Target, an MbcA/ParS/Xre antitoxin family protein from Burkholderiales: MLNSRDPKKEQLAALRAEVVRMVAESGNPEGFDPDSWLQQWLSSPNPALGNRQPDSLLDSPDGFQDVLDVLRSMQSGAYR

Starting antibody Fv, with heavy (H:) and light (L:) chains each numbered sequentially: VH: DVQLQESGPSLVKPSQTLSLTCSVTGDPSTVVVLSWIRKFPGNRLEYMGYVNSDGNTNYNPSLKSRISITRDTSKNQYYLDLNSVTTEDTATYYCANGSFSYWGQGTLVTVSA VL: DIVLTQSPATLSVTPGNSVSLSCRASQSISKILHWYQQKSHESPRLLIKYASRLMSGIPSRFSGSGSGTDFTLSINSVETEDFGMYFCQQVKSWPLTFGGGTKLEIK

Modelled complex:
């Protein structure tokens, strides 16, 4: 029986929802696979996250907020 | 919580290798990436490079062939080697974690004949 | 390399007044900019991540704003303990770079 309090599962769902929202608002959602994209992005070291992999940061509230800020910044750069 | 502490010689002669250690105490599992940063006289900061938990490194191109950052996981220590130093390498050297939320106290290294 | 230009180089202020410090990037860094305070004989202290997120334990009189190339650190009602150096840092692209700093000093 899955533990409904698994924080990584809830964090992943929130990140997925954010990606779907961002692509719907500013991208082309046709043919986009948010699960594949997110899996690749989460496993890739990111300089904005101190060259850590985003998935390694999801177990703490501060780490999750860093990942979310960086993810959201990918959309905000288009509004310059 | 985690504590970082730099150690090593405070005086190095030109053409020698500057070697420093960053020791991690407290909860070392919170240090996944370890960075080296230096501050020159005149308050200019330079990011030197990092090593991650897999041993992979990336170095500032300004230092490329002179710098080596390594680690010893059994001792929770990280090392900076800077080869062929000149007086322009005189600086306060810091280690910091990947998110830059924890910094060592810094150690002044003077390069002088 | 992304160059960060901080201005003014020195800012003199009477305690109780408010100030704004500028950091400008040579190309867009989105919001991927951090602010630090460094007092004499201390290591840098992270104040703000990602342009506007105030770190735990930092007084609420500090705030950050900006996106793209133009960023501001604001200090409302400067306290005597706020005097020192302030640096911005971009973490958008390699190599990571710092601004030249602004010295905040008592008028």

All structures and binding outcomes here were computed from modeled complexes, and none was measured.

## Round 1

Grafting L:K49R onto the starting design, the first template, was predicted to loosen its grip sharply. Framework residue L:Lys49 had formed a salt bridge with target Asp66, but the arginine variant had no reliable pose. Since the charge was preserved, the bulkier guanidinium group may have fit poorly.

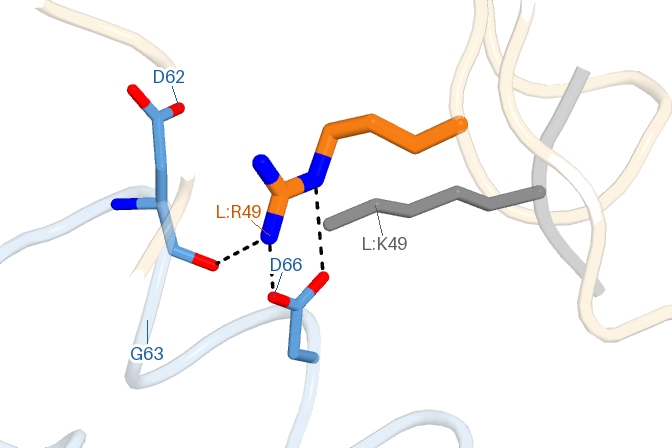
L:K49R near target Asp62, Gly63 and Asp66, with the old side chain gray, the new one orange and target residues blue. Dashes in these pictures mark polar contacts in a single prediction; a bond that most other predictions lack is treated as absent in the text.

## Round 2

Here H:V32P raised predicted binding and became the template. Proline in CDR-H1 rested against target Arg52, as valine had. The contacts did not explain the gain, though proline may have stiffened the loop.

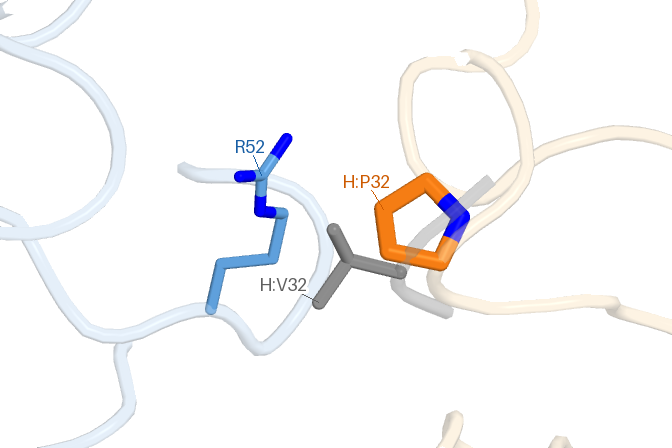
H:V32P beside target Arg52.

## Round 3

With L:R53Q/L:K92F, binding was expected to fall far below the template's. In CDR-L2, L:Arg53 had formed salt bridges with target Asp66 and Asp69 and a hydrogen bond to the Gln65 backbone. L:Lys92 in CDR-L3 had only grazed target Pro47. The variant lacked a dependable pose, and either lost charge could have mattered.

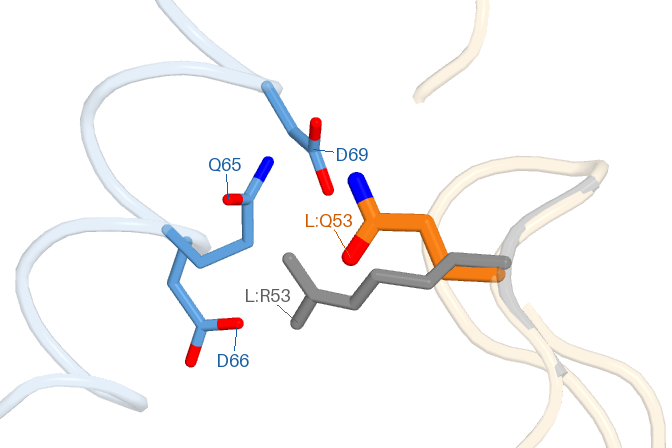
L:R53Q overlaid on the template's pose, near target Gln65, Asp66 and Asp69.

## Round 4

Adding L:K92N to the template greatly weakened its predicted grip. No convincing complex emerged, which the lysine's faint contact with target Pro47 did not explain. It may have supported its loop or supplied useful charge near an acidic surface.

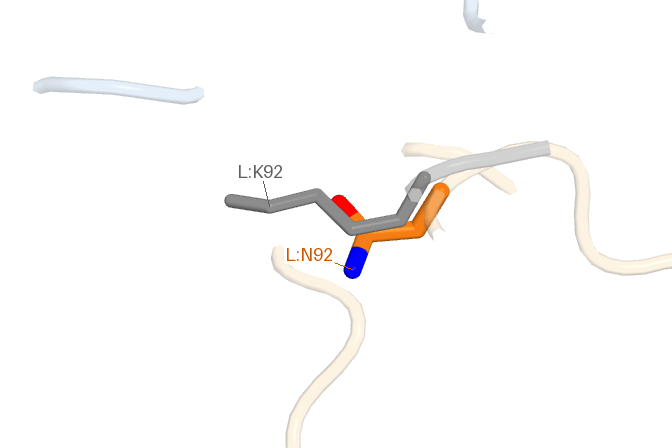
L:K92N, with no target residue close enough to draw.

## Round 5

Here L:R53L lowered predicted binding steeply and left the pose uncertain. Leucine offered neither a charge for target Asp66 and Asp69 nor a side-chain donor for the Gln65 backbone, suggesting that arginine's polar tip was an anchor.

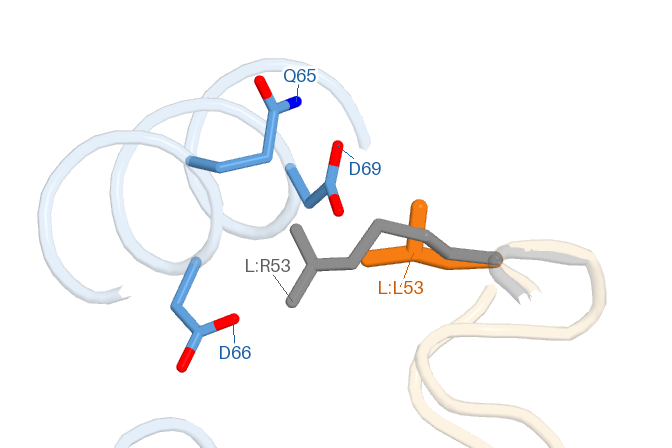
L:R53L overlaid on the template's pose, near target Gln65, Asp66 and Asp69.

## Round 6

With L:S30M, binding was expected to stay about level. In CDR-L1, methionine kept serine's contact with target Ser73 and reached Met74, while neighboring L:Lys31 also met Ser73. The extra contact brought no clear benefit, and the template stayed.

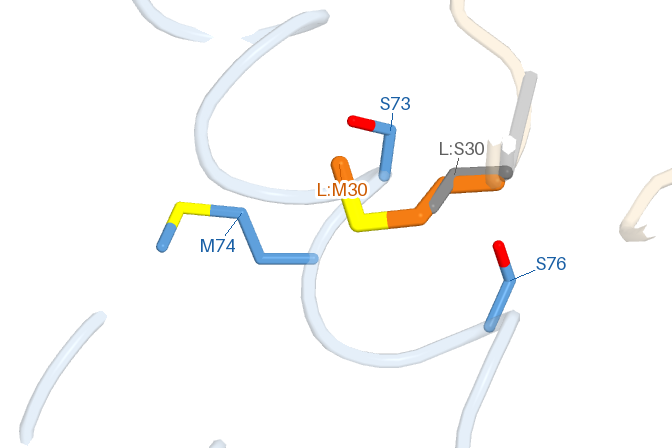
L:S30M near target Ser73, Met74 and Ser76.

## Round 7

Grafting L:I32L/L:W94L onto the template improved its predicted grip, and both were carried forward. L:Leu32 in CDR-L1 kept isoleucine's contacts with target Ala48 and Ser73 but lost Val70. In CDR-L3, L:Trp94 had only brushed target Asn51, whereas leucine settled against Pro47. That nonpolar pairing plausibly helped, but neither substitution was tested alone.

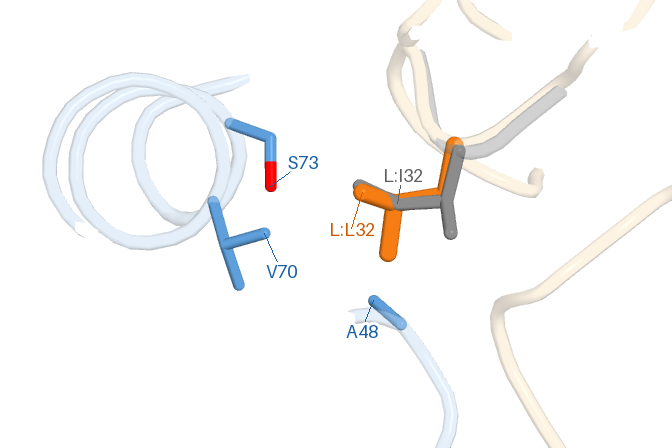
L:I32L among target Ala48, Val70 and Ser73.

## Round 8

Here H:P32I/L:Y50D cut predicted binding severely, with no trustworthy pose. L:Tyr50 in CDR-L2 had hydrogen-bonded to the backbone of target Ala48 and lain against Asp66, Asp69 and Val70. Aspartate removed the ring and would put negative charge beside two carboxylates. Losing H:Pro32 against target Arg52 may also have contributed.

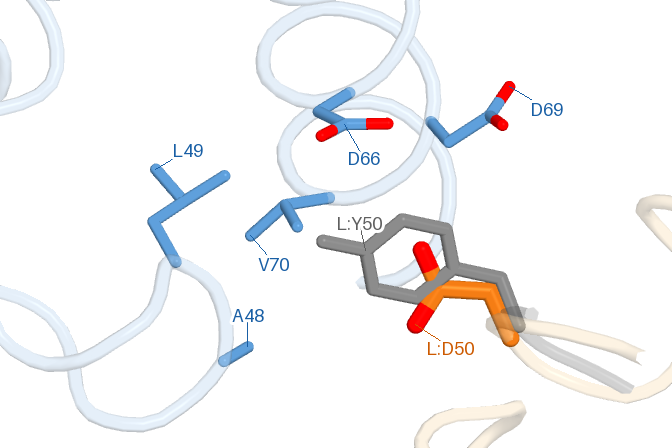
L:Y50D overlaid on the template's pose, near target Ala48, Asp66, Asp69 and Val70.

## Round 9

With H:S101N/L:S30T, binding was expected to match the template's, and neither was kept. Position H:101 in CDR-H3 made no lasting target contact with either side chain. L:Thr30 still touched target Ser73 but lacked the backbone hydrogen bond that serine made in this template. Meanwhile, L:Leu32 gained contact with target Val70.

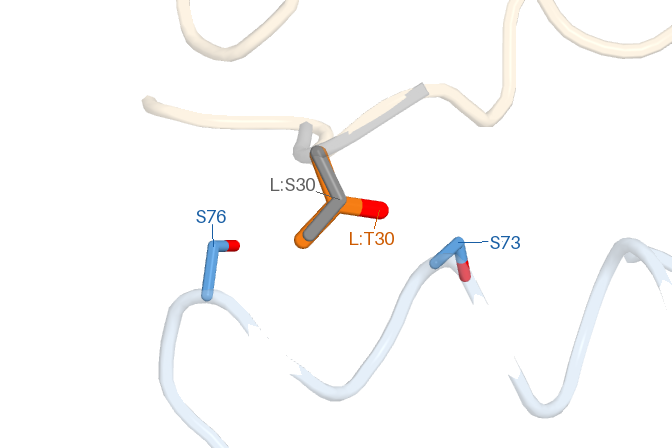
L:S30T near target Ser73 and Ser76.

## Round 10

Grafting L:S30T alone left the predicted grip essentially unchanged, so the template stood. Again the hydrogen bond to target Ser73 disappeared and L:Leu32 reached Val70. L:Arg53 also lost its packing against target Asp66, though not the salt bridge. These small shifts may have offset one another.

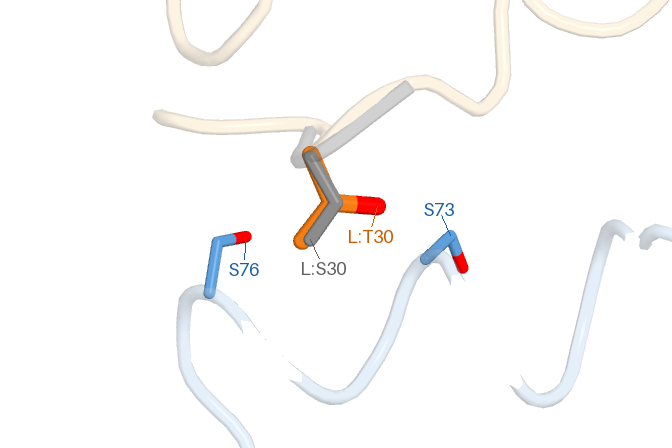
L:S30T beside target Ser73 and Ser76.

## Round 11

Here L:S30E/L:Y50D lowered predicted binding drastically, and no pose could be trusted. Glutamate replaced the serine bonded to target Ser73, and aspartate again replaced the tyrosine beside Asp66 and Asp69. The substitution shared with round 8 made charge repulsion and loss of the ring likely causes, without clearing the glutamate.

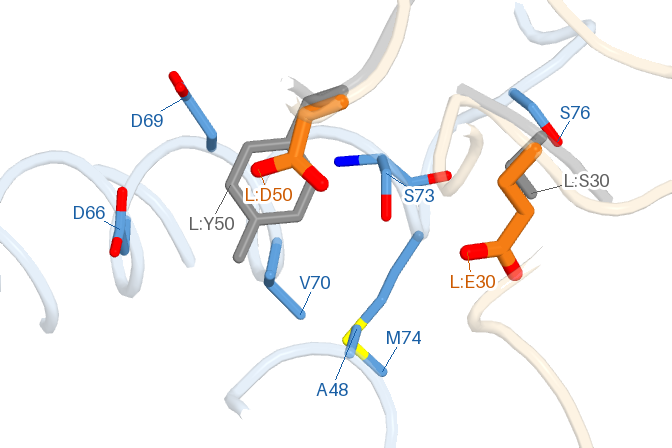
L:S30E/L:Y50D overlaid on the template's pose, near target Ala48, Asp66, Asp69 and Ser73.

## Round 12

With L:K49N/L:L94S, binding was expected to drop far below the template's. The variant found no secure placement. Asparagine could not replace the salt bridge to target Asp66, and serine offered little nonpolar surface for Pro47. Their separate costs remained unknown.

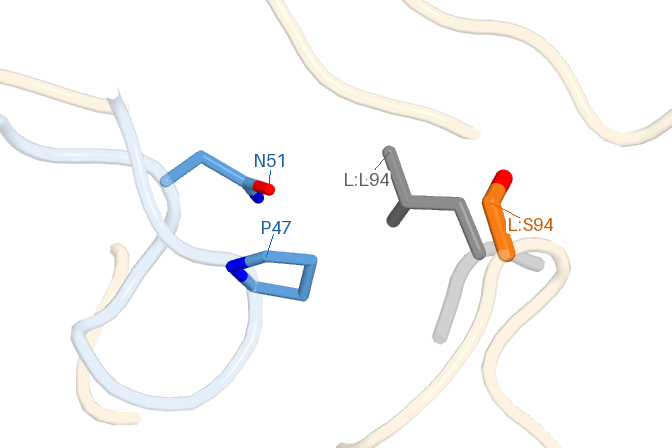
L:L94S overlaid on the template's pose, near target Pro47 and Asn51.

## Round 13

Putting L:L32W into the template was predicted to weaken its hold greatly, leaving no credible pose. Leucine had sat against target Ala48 and Ser73, in a space probably too tight for an indole ring.

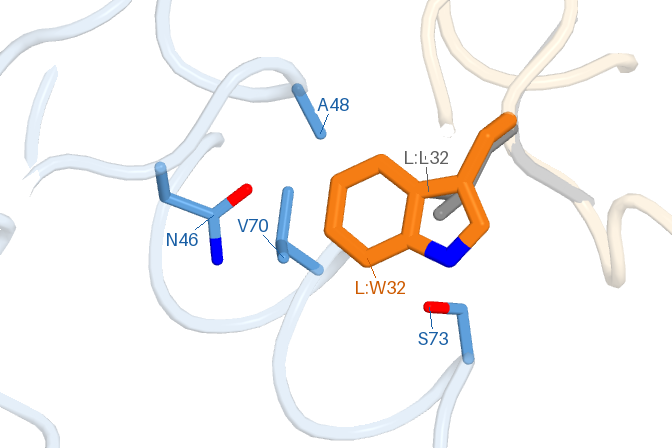
L:L32W overlaid on the template's pose, near target Ala48, Val70 and Ser73.

## Round 14

Here H:G98D/L:R53L reduced predicted binding heavily. H:Gly98 in CDR-H3 had scarcely met target Gly50, while aspartate packed against Gly50 and Arg52 and formed a salt bridge with the latter. L:Leu53, however, touched only target Asp69, losing arginine's salt bridges and hydrogen bond. The new ion pair did not rescue a substitution already costly in round 5.

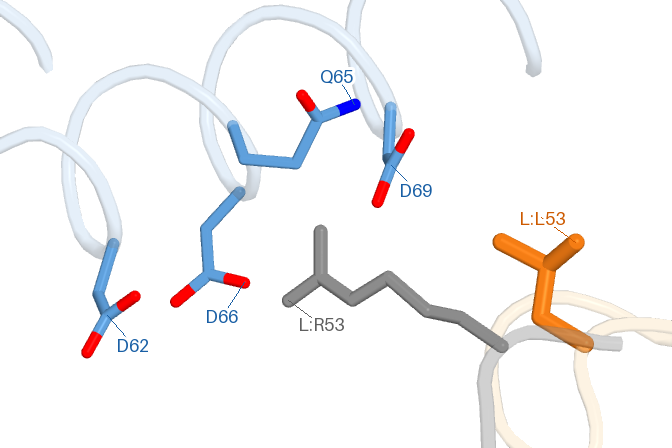
L:R53L near target Gln65, Asp66 and Asp69.

## Round 15

With H:Y50S/L:Y50K, binding was expected to decrease steeply, and the pose became unreliable. The pair removed one ring from target Asn51, contacted by CDR-H2, and another from Asp66, Asp69 and Val70. Lysine's complementary charge was not enough to compensate, suggesting that at least one tyrosine mattered for its shape or hydrogen bonding.

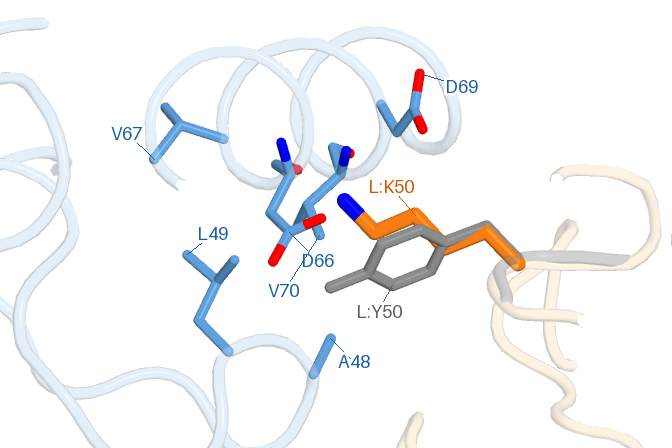
L:Y50K overlaid on the template's pose, near target Ala48, Asp66, Asp69 and Val70.

## Round 16

Grafting L:L32N/L:R53S onto the template loosened its predicted grip markedly, with no well-defined complex. Asparagine put a polar amide where leucine had met target Ala48, and serine was short and uncharged where arginine had bridged Asp66 and Asp69. Given round 5, losing the arginine may have sufficed.

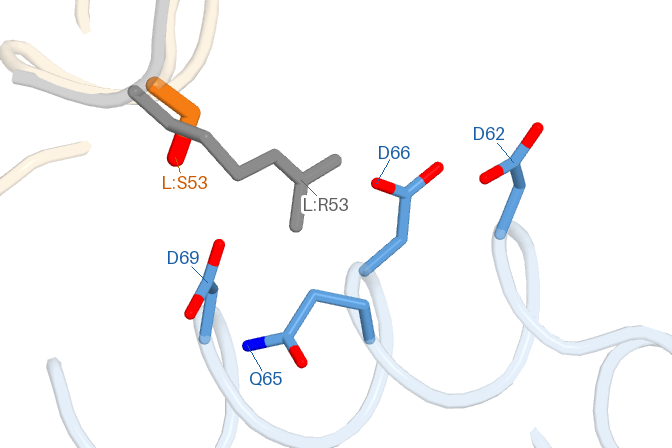
L:R53S overlaid on the template's pose, near target Gln65, Asp66 and Asp69.

## Round 17

Here H:F100L/L:S30T raised predicted binding, and both were kept. Neither phenylalanine nor leucine at H:100 in CDR-H3 held a steady target contact. L:Thr30 touched target Ser73 without the hydrogen bond, L:Leu32 reached Val70, and H:Val33 gained contact with Asn51. Because L:S30T alone had been neutral, the gain pointed to H:F100L or the combination, perhaps through a shift in loop packing.

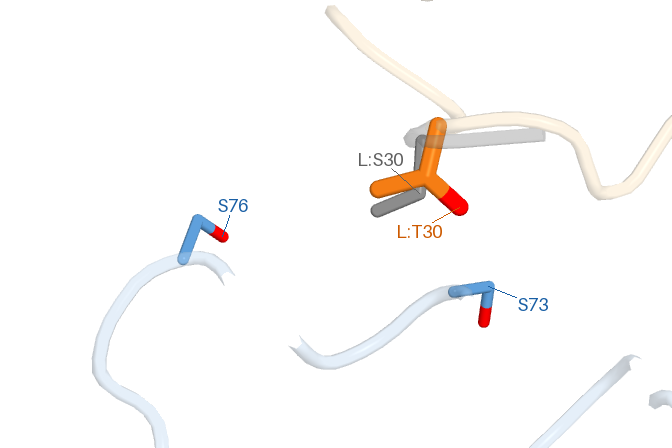
L:S30T next to target Ser73 and Ser76.

## The best design

The round 17 variant was the best overall, carrying H:V32P/H:F100L/L:S30T/L:I32L/L:W94L. It was predicted to bind far better than the start, with a confidently modeled interface.

Final sequence: VH: DVQLQESGPSLVKPSQTLSLTCSVTGDPSTVPVLSWIRKFPGNRLEYMGYVNSDGNTNYNPSLKSRISITRDTSKNQYYLDLNSVTTEDTATYYCANGSLSYWGQGTLVTVSA VL: DIVLTQSPATLSVTPGNSVSLSCRASQSITKLLHWYQQKSHESPRLLIKYASRLMSGIPSRFSGSGSGTDFTLSINSVETEDFGMYFCQQVKSLPLTFGGGTKLEIK

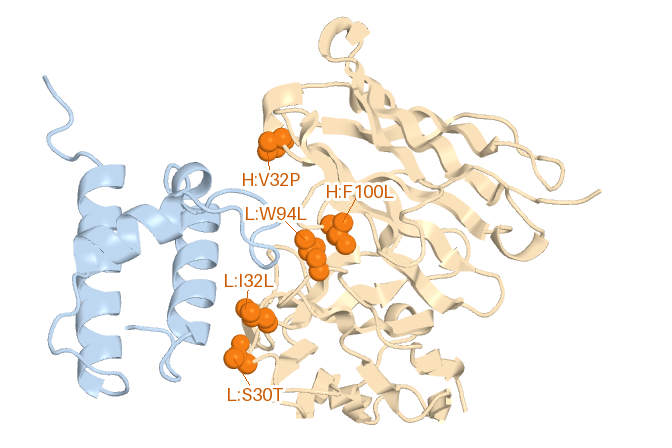
The final complex, with the target pale blue, the binder pale orange and side chains that differ from the start as orange spheres.

## What the predictions favored

The predictions favored positive charge against the target's helical Asp66 and Asp69, specifically lysine at L:49 and arginine at L:53. Beside these, L:Tyr50 covered both aspartates and Val70 and hydrogen-bonded to the target's Ala48 backbone. Every variant that altered one of these binder residues fared far worse, although L:Tyr50 was never changed alone.

Around target Pro47 and Ala48, medium aliphatic side chains were favored: leucine at L:32 and L:94, with L:Val91 adding packing and a backbone-to-backbone hydrogen bond to Ala48. H:Val33 and H:Tyr50 covered target Asn51, and proline was preferred to valine at H:32, against Arg52. Position L:30, by target Ser73, tolerated serine, threonine or methionine. Residues with little direct contact also appeared to matter, with lysine favored at L:92 and probably leucine at H:100.

The predictions argued against neutral residues at L:53, arginine at L:49, tryptophan at L:32, asparagine at L:92 and, with less certainty, negative charge at L:50.